The target is a bacterial Arm DNA-binding domain-containing protein. Its binding site combines a helical face with a neighbouring loop and strand, offering hydrophobic patches, exposed backbone and several charged side chains.

Target sequence: MRTSNTFLILFWINSSRIKNNLSIVNGRITVNGKSATISLKAKADIRFWNNDKQRAKCNREASRRLNLYLGQVFSQLVQCYQELRFKKQLIKPKLQITYL

Starting minibinder, 79 residues: MSEKEFLKLAFEFVKKNVKVSEEKLKEYEEFLKNPDFGGPAIAIFLEIIPDEKKKEFLKLAEKNIPKSFLYKFMKMNIQ

Computed backbone of the complex, before any changes:
């Protein structure tokens, strides 16, 4: 039986720690039902965060800067997942983060 | 070295190696005062640093913040 290959990346803000309208943006990788968190070293203005799209919103320089970064991180994680898939390794979220 | 300290070093690298208007230098200086821009700042710097200087920039990060996600992010971008 083949292992199910589910892969999800979530960018989310920590609503319990808001300072000056800013909150930390975290990444969560879920692979086959198991999850790990990445510290992205980024903050988002809660007034301009679109949770459904997992990106900053509005035509603002700060939003464009954050979205550039998040887009690149997303692409890197997808690439890392695809490389591990080609090697037919059992992929765990922590292995994928270390592989980076 | 702390990531905050590295960001200052990265900005100095940009000033030495990228032809940037005084207006843009002030803009970058202002957003670097807020530590919330570490990842996005590096992404911007990678966009503007000349390709022939990017490996030198990566080596600077490797020396100073080798275990940081910021270094890993740069490494993936410069490959």
């Amino acid at each position: 039986m083949r292992t199910s290959n589910t892969f999800l990346i979530l960018f989310w803000i920590n609503s319990s720690r808001i300072k000056n309208n800013l909150s930390i943006v975290n990444g969560r990788i879920t692979v086959n039902g198991k999850s790990a968190t990445i510290s992205l070293k980024a903050k988002a203005d809660i007034r301009f965060w679109n949770n459904d799209k997992q990106r900053a919103k509005c035509n603002r320089e700060a939003s464009r800067r954050l979205n550039l970064y998040l887009g690149q991180v997303f692409s890197q994680l997808v690439q890392c997942y695809q490389e591990l898939r080609f090697k037919k390794q059992l992929i765990k979220p922590k292995l994928q983060i270390t592989y980076l | 070295m702390s990531e905050k300290e590295f960001l200052k070093l990265a900005f100095e690298f940009v000033k030495k190696n990228v032809k940037v208007s005084e207006e843009k230098l002030k803009e970058y200086e202002e957003f670097l005062k807020n530590p919330d821009f570490g990842g996005p700042a590096i992404a911007i710097f990678l966009e503007i640093i000349p390709d022939e200087k990017k490996k030198e920039f990566l080596k600077l990060a490797e020396k100073n913040i080798p275990k940081s996600f910021l270094y890993k992010f740069m490494k993936m971008n410069i490959q």

All structures and outcomes here are computed predictions, and none has been measured. Each mutant is made from, and compared with, the baseline, meaning the best design so far.

## E3Q, P40F and K72V

Binder E3 forms a salt bridge with target K41, P40 rests on target A42 and Y69, and K72 grazes target I97 and L100. With E3Q, P40F and K72V, predicted binding is looser than the baseline's. No reliable pose emerges. The lost charge or the bulky phenylalanine could be responsible, but their effects cannot be separated.

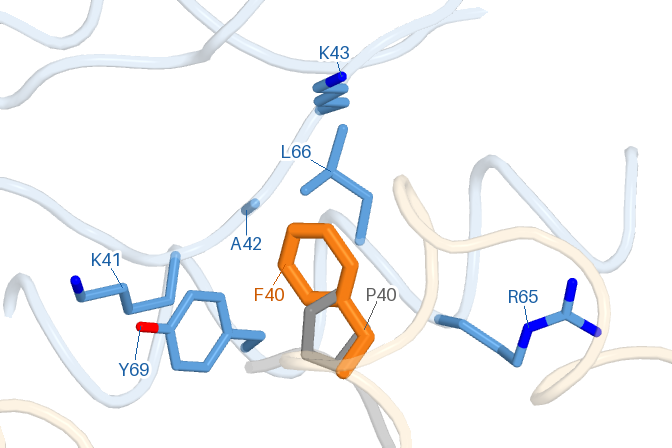
P40F overlaid on the baseline pose, with the old side chain gray, the new one orange and target residues, including A42 and Y69, blue. Here and below, any dashes link polar atoms that lie close in one sampled model; the description keeps to bonds found in a majority of the models.

## I44N

I44, in binder helix 3, lies against target R65. The I44N mutant looks like a step backward in the model. Its placement is uncertain, though asparagine may offer R65 less nonpolar surface in this background.

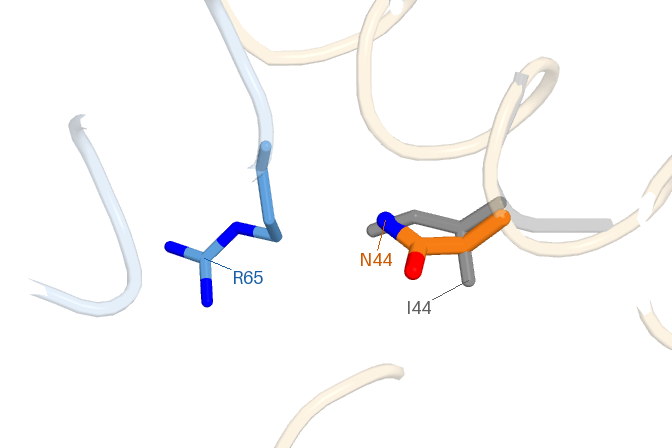
I44N overlaid on the baseline pose beside target R65.

## M76R

M76, in binder helix 5, touches target Q76 and L100. All told, the M76R mutant is predicted to bind far more strongly, and it becomes the baseline. Arginine keeps the Q76 contact and adds a salt bridge to target E83, while binder E47 now meets target L68. The gain probably comes from a side chain long enough to pack while delivering a complementary charge.

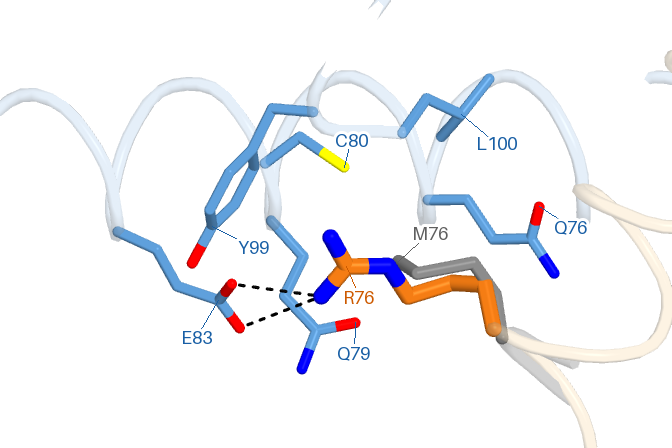
M76R with target Q76, E83 and L100.

## D36A, F37N and A43E

In a binder loop, D36 pairs with target K43, and F37 contacts target L22 and K43. Binder A43 sits against target Y69. When D36A, F37N and A43E go in, expected affinity falls sharply. The model settles on no pose. Losing the salt bridge and pushing a charge against Y69 are both plausible causes.

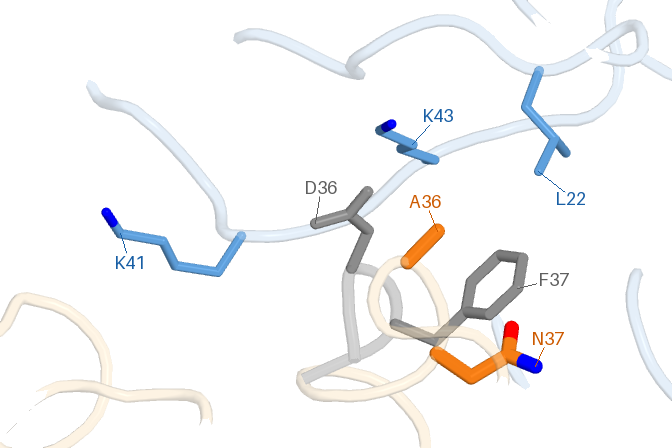
D36A and F37N overlaid on the baseline pose near target L22, K41 and K43.

## F37T, P40E and R76L

These mutations replace the binder side chains that meet target L22 and K43 (F37), A42 and Y69 (P40), and Q76 and E83 (R76). In this model, they appear to leave the binder much worse at binding. There is no dependable structure to inspect. Leucine cannot keep the E83 salt bridge, although the other mutations may also contribute.

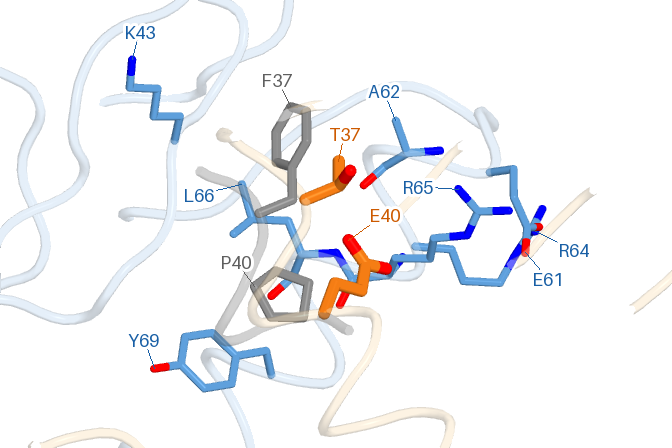
P40E and F37T overlaid on the baseline pose near target K43, R65 and Y69.

## G39N

G39, near the start of binder helix 3, makes a backbone-to-backbone hydrogen bond with target K41. G39N seems strongly unfavorable to predicted binding. Its contacts are unresolved, but such a close approach of two backbones probably leaves little room for a side chain.

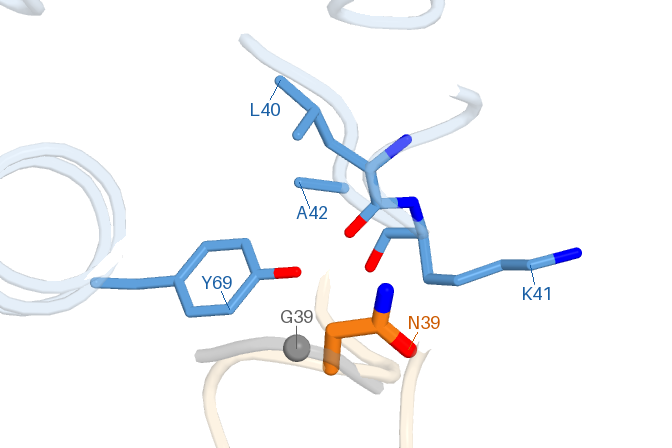
G39N overlaid on the baseline pose near target L40, K41, A42 and Y69.

## E27I, I44D and F73S

Binder E27 pairs with target R65 while lying near the like-charged E61, and binder I44 also touches R65. Binder F73 nestles among target Y69, Q72, V73 and Q76. With E27I, I44D and F73S, modelled binding is far looser, with no trustworthy pose. Shrinking the well-packed phenylalanine to serine is a likely cause, though it is not tested alone.

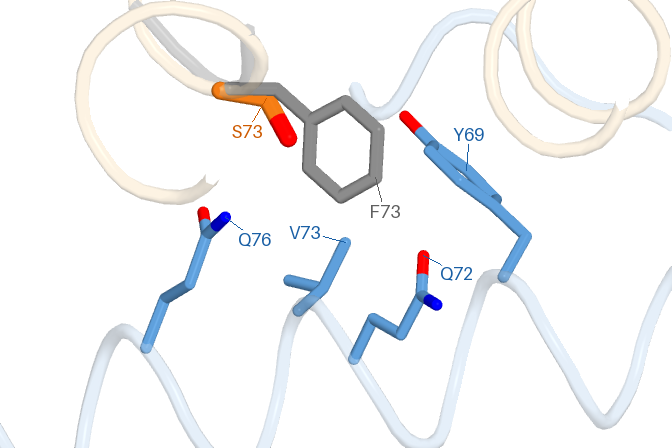
F73S overlaid on the baseline pose among target Y69, Q72, V73 and Q76.

## L70E

L70, in binder helix 5, leans on target K41. The L70E mutant looks like a setback for predicted affinity. Glutamate forms a salt bridge with K41, but packing is lost between binder E3 and K41 and between binder E47 and target L68. The new charge pair apparently does not repay the lost packing.

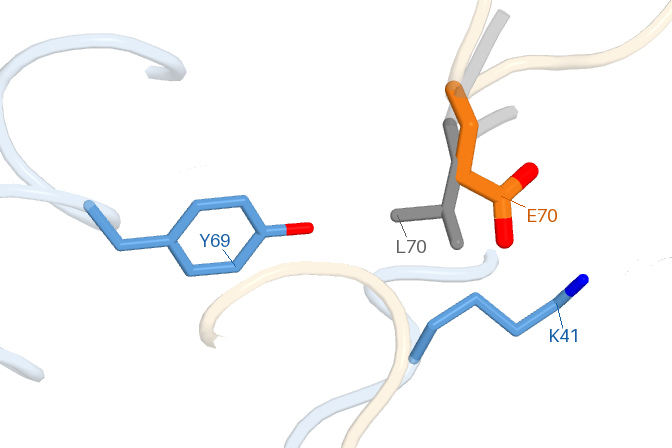
L70E with target K41 and Y69.

## K72R, F73L and Q79M

Binder K72 touches target L100, F73 sits on the target's helical face, and binder Q79 has no lasting contact. Overall, the mutant with K72R, F73L and Q79M is predicted to bind more weakly.

R72 still touches L100, and M79 finds no steady partner. L73 keeps target Y69, V73 and Q76 but loses Q72 and the backbone hydrogen bond to Q76. Binder R76 gains a hydrogen bond to Q76, while binder L70 leaves target K41. A poorer fit of leucine in the phenylalanine's place may explain the result.

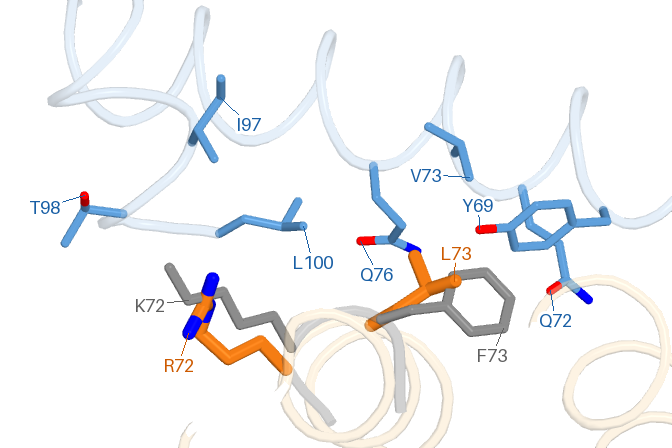
F73L and K72R with target Y69, Q72, V73, Q76 and L100.

## F73Y

F73Y adds a hydroxyl to the binder ring that lies among target Y69, Q72, V73 and Q76. With this mutation in place, computed affinity drops steeply. No clear binding mode remains, which suggests that the site cannot accommodate the extra length or polarity.

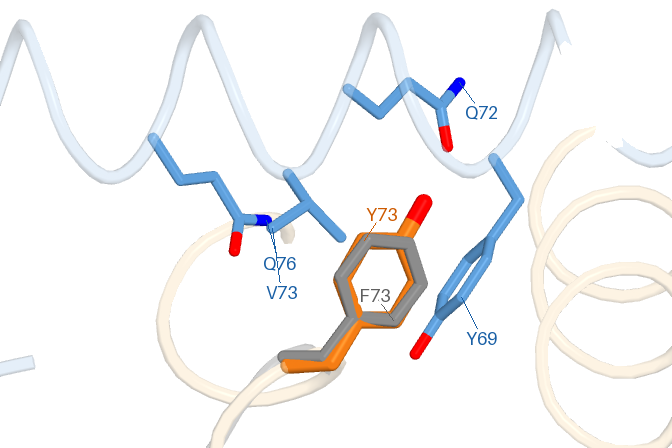
F73Y overlaid on the baseline pose among target Y69, Q72, V73 and Q76.

## E3K

E3K reverses the charge of the binder helix 1 residue that pairs with target K41. In the model, it leaves the binder far worse at binding. The pose is uncertain, but turning an attraction into repulsion between two lysines is the likely reason.

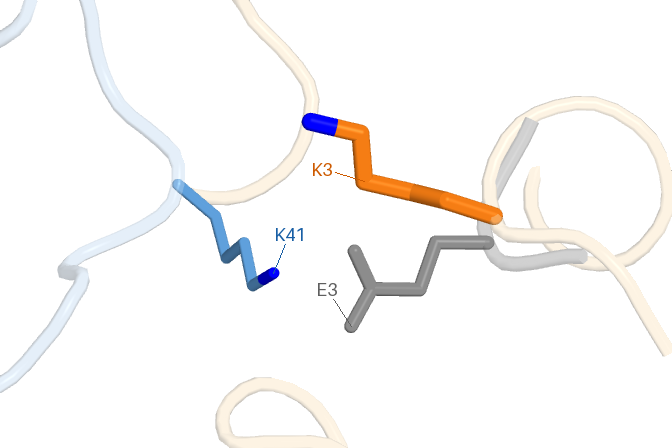
E3K overlaid on the baseline pose beside target K41.

## F37Q, I44N and K72Y

Binder F37 contacts target L22 and K43, I44 contacts target R65, and K72 contacts target L100. Together, F37Q, I44N and K72Y seem favorable to predicted binding, and all three enter the baseline.

Q37 gives up L22 but stays against K43 and hydrogen bonds to its backbone. N44 and Y72 keep their predecessors' partners. The new hydrogen bond may help, as may an aromatic ring against L100, but neither is isolated. I44N fares worse alone in the starting design, so its cost is either outweighed here or dependent on context.

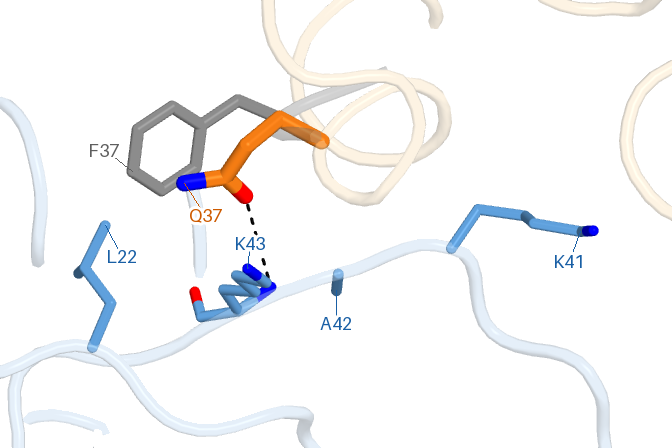
F37Q with target L22, K41, A42 and K43.

## N44E

Binder N44 rests against target R65. With N44E, predicted binding is about on par with the baseline, which keeps N44. Glutamate retains the R65 contact and forms a salt bridge with target R64, but also approaches target E61. The attraction and repulsion may cancel.

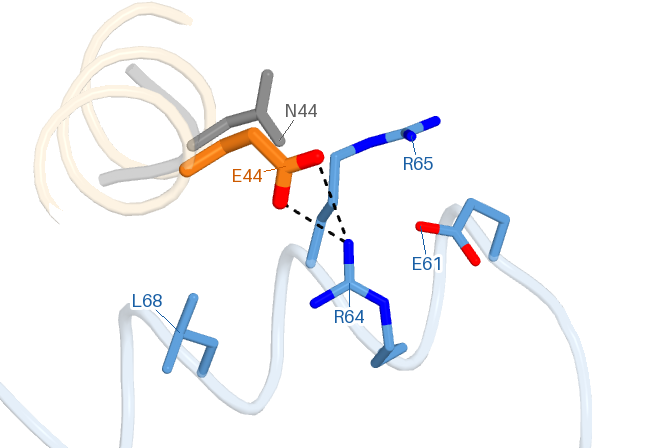
N44E with target E61, R64, R65 and L68.

## D36S, A43V and F69Y

Binder D36 pairs with target K43 and shares a backbone hydrogen bond with target A42. Binder A43 meets target Y69, and binder F69 lies on target I38, V73 and L100. The mutant with D36S, A43V and F69Y looks like a large step backward in the model, which cannot place it reliably. A lost salt bridge, crowding by valine or a hydroxyl in a hydrophobic patch could each contribute.

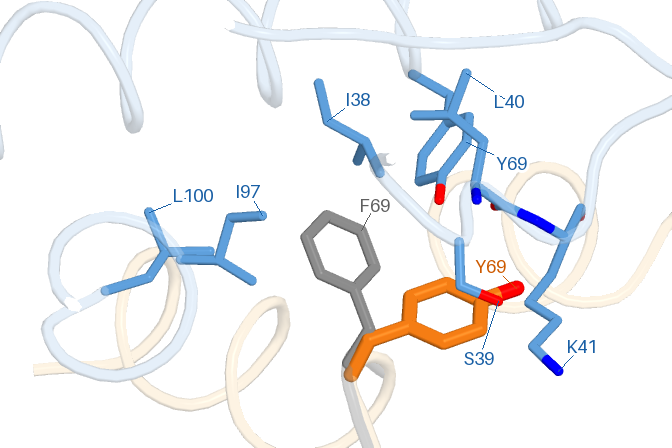
F69Y overlaid on the baseline pose near target I38, L40 and L100.

## L70P

Binder L70 lies along target K41. All told, the L70P mutant is expected to bind more weakly. Proline still touches K41, so the contacts do not explain the loss. It may strain helix 5, since it lacks a backbone amide hydrogen.

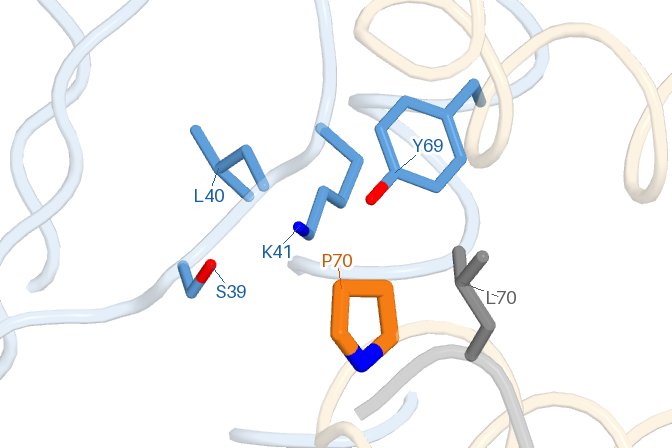
L70P with target S39, L40, K41 and Y69.

## G39E

G39E puts an acidic side chain where the binder backbone hydrogen bonds to that of target K41. When it goes into the binder, predicted affinity falls a long way, and no convincing pose remains. As with G39N, lack of room is the likely problem, even with a positive lysine nearby.

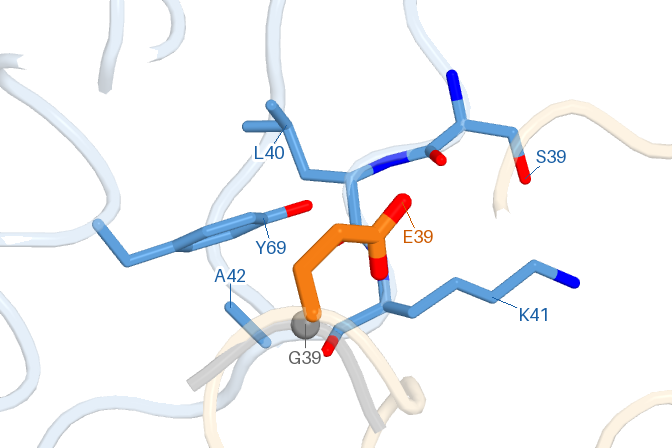
G39E overlaid on the baseline pose near target L40, K41, A42 and Y69.

## What the target wants

The best design carries F37Q, I44N, K72Y and M76R. It is predicted to bind far better than the start, with moderate confidence in the modelled interface.

Final sequence: MSEKEFLKLAFEFVKKNVKVSEEKLKEYEEFLKNPDQGGPAIANFLEIIPDEKKKEFLKLAEKNIPKSFLYYFMKRNIQ

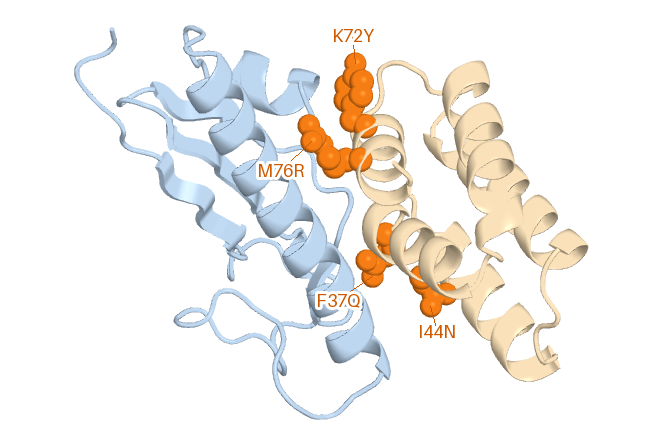
The final complex, with the target pale blue, the binder pale orange and side chains that differ from the start as orange spheres.

The predictions favor a hydrophobic centre on binder helix 5, with phenylalanine at 73, leucine at 70 and, less certainly, phenylalanine at 69. Around it they favor complementary charges: binder R76 for target E83, the clearest single gain, and binder E3 for target K41. Binder position 39 should stay glycine so that the backbones can meet.

Evidence from combined mutations also supports an acid at binder 36, glutamine at 37, compact P40 and A43, and tyrosine at 72. Binder position 44 accepts asparagine or glutamate about equally. The predictions argue against side chains at binder 39, a positive charge at 3, tyrosine at 73, and glutamate or proline at 70. An added salt bridge seems to help only when it spares the surrounding packing and avoids like charges.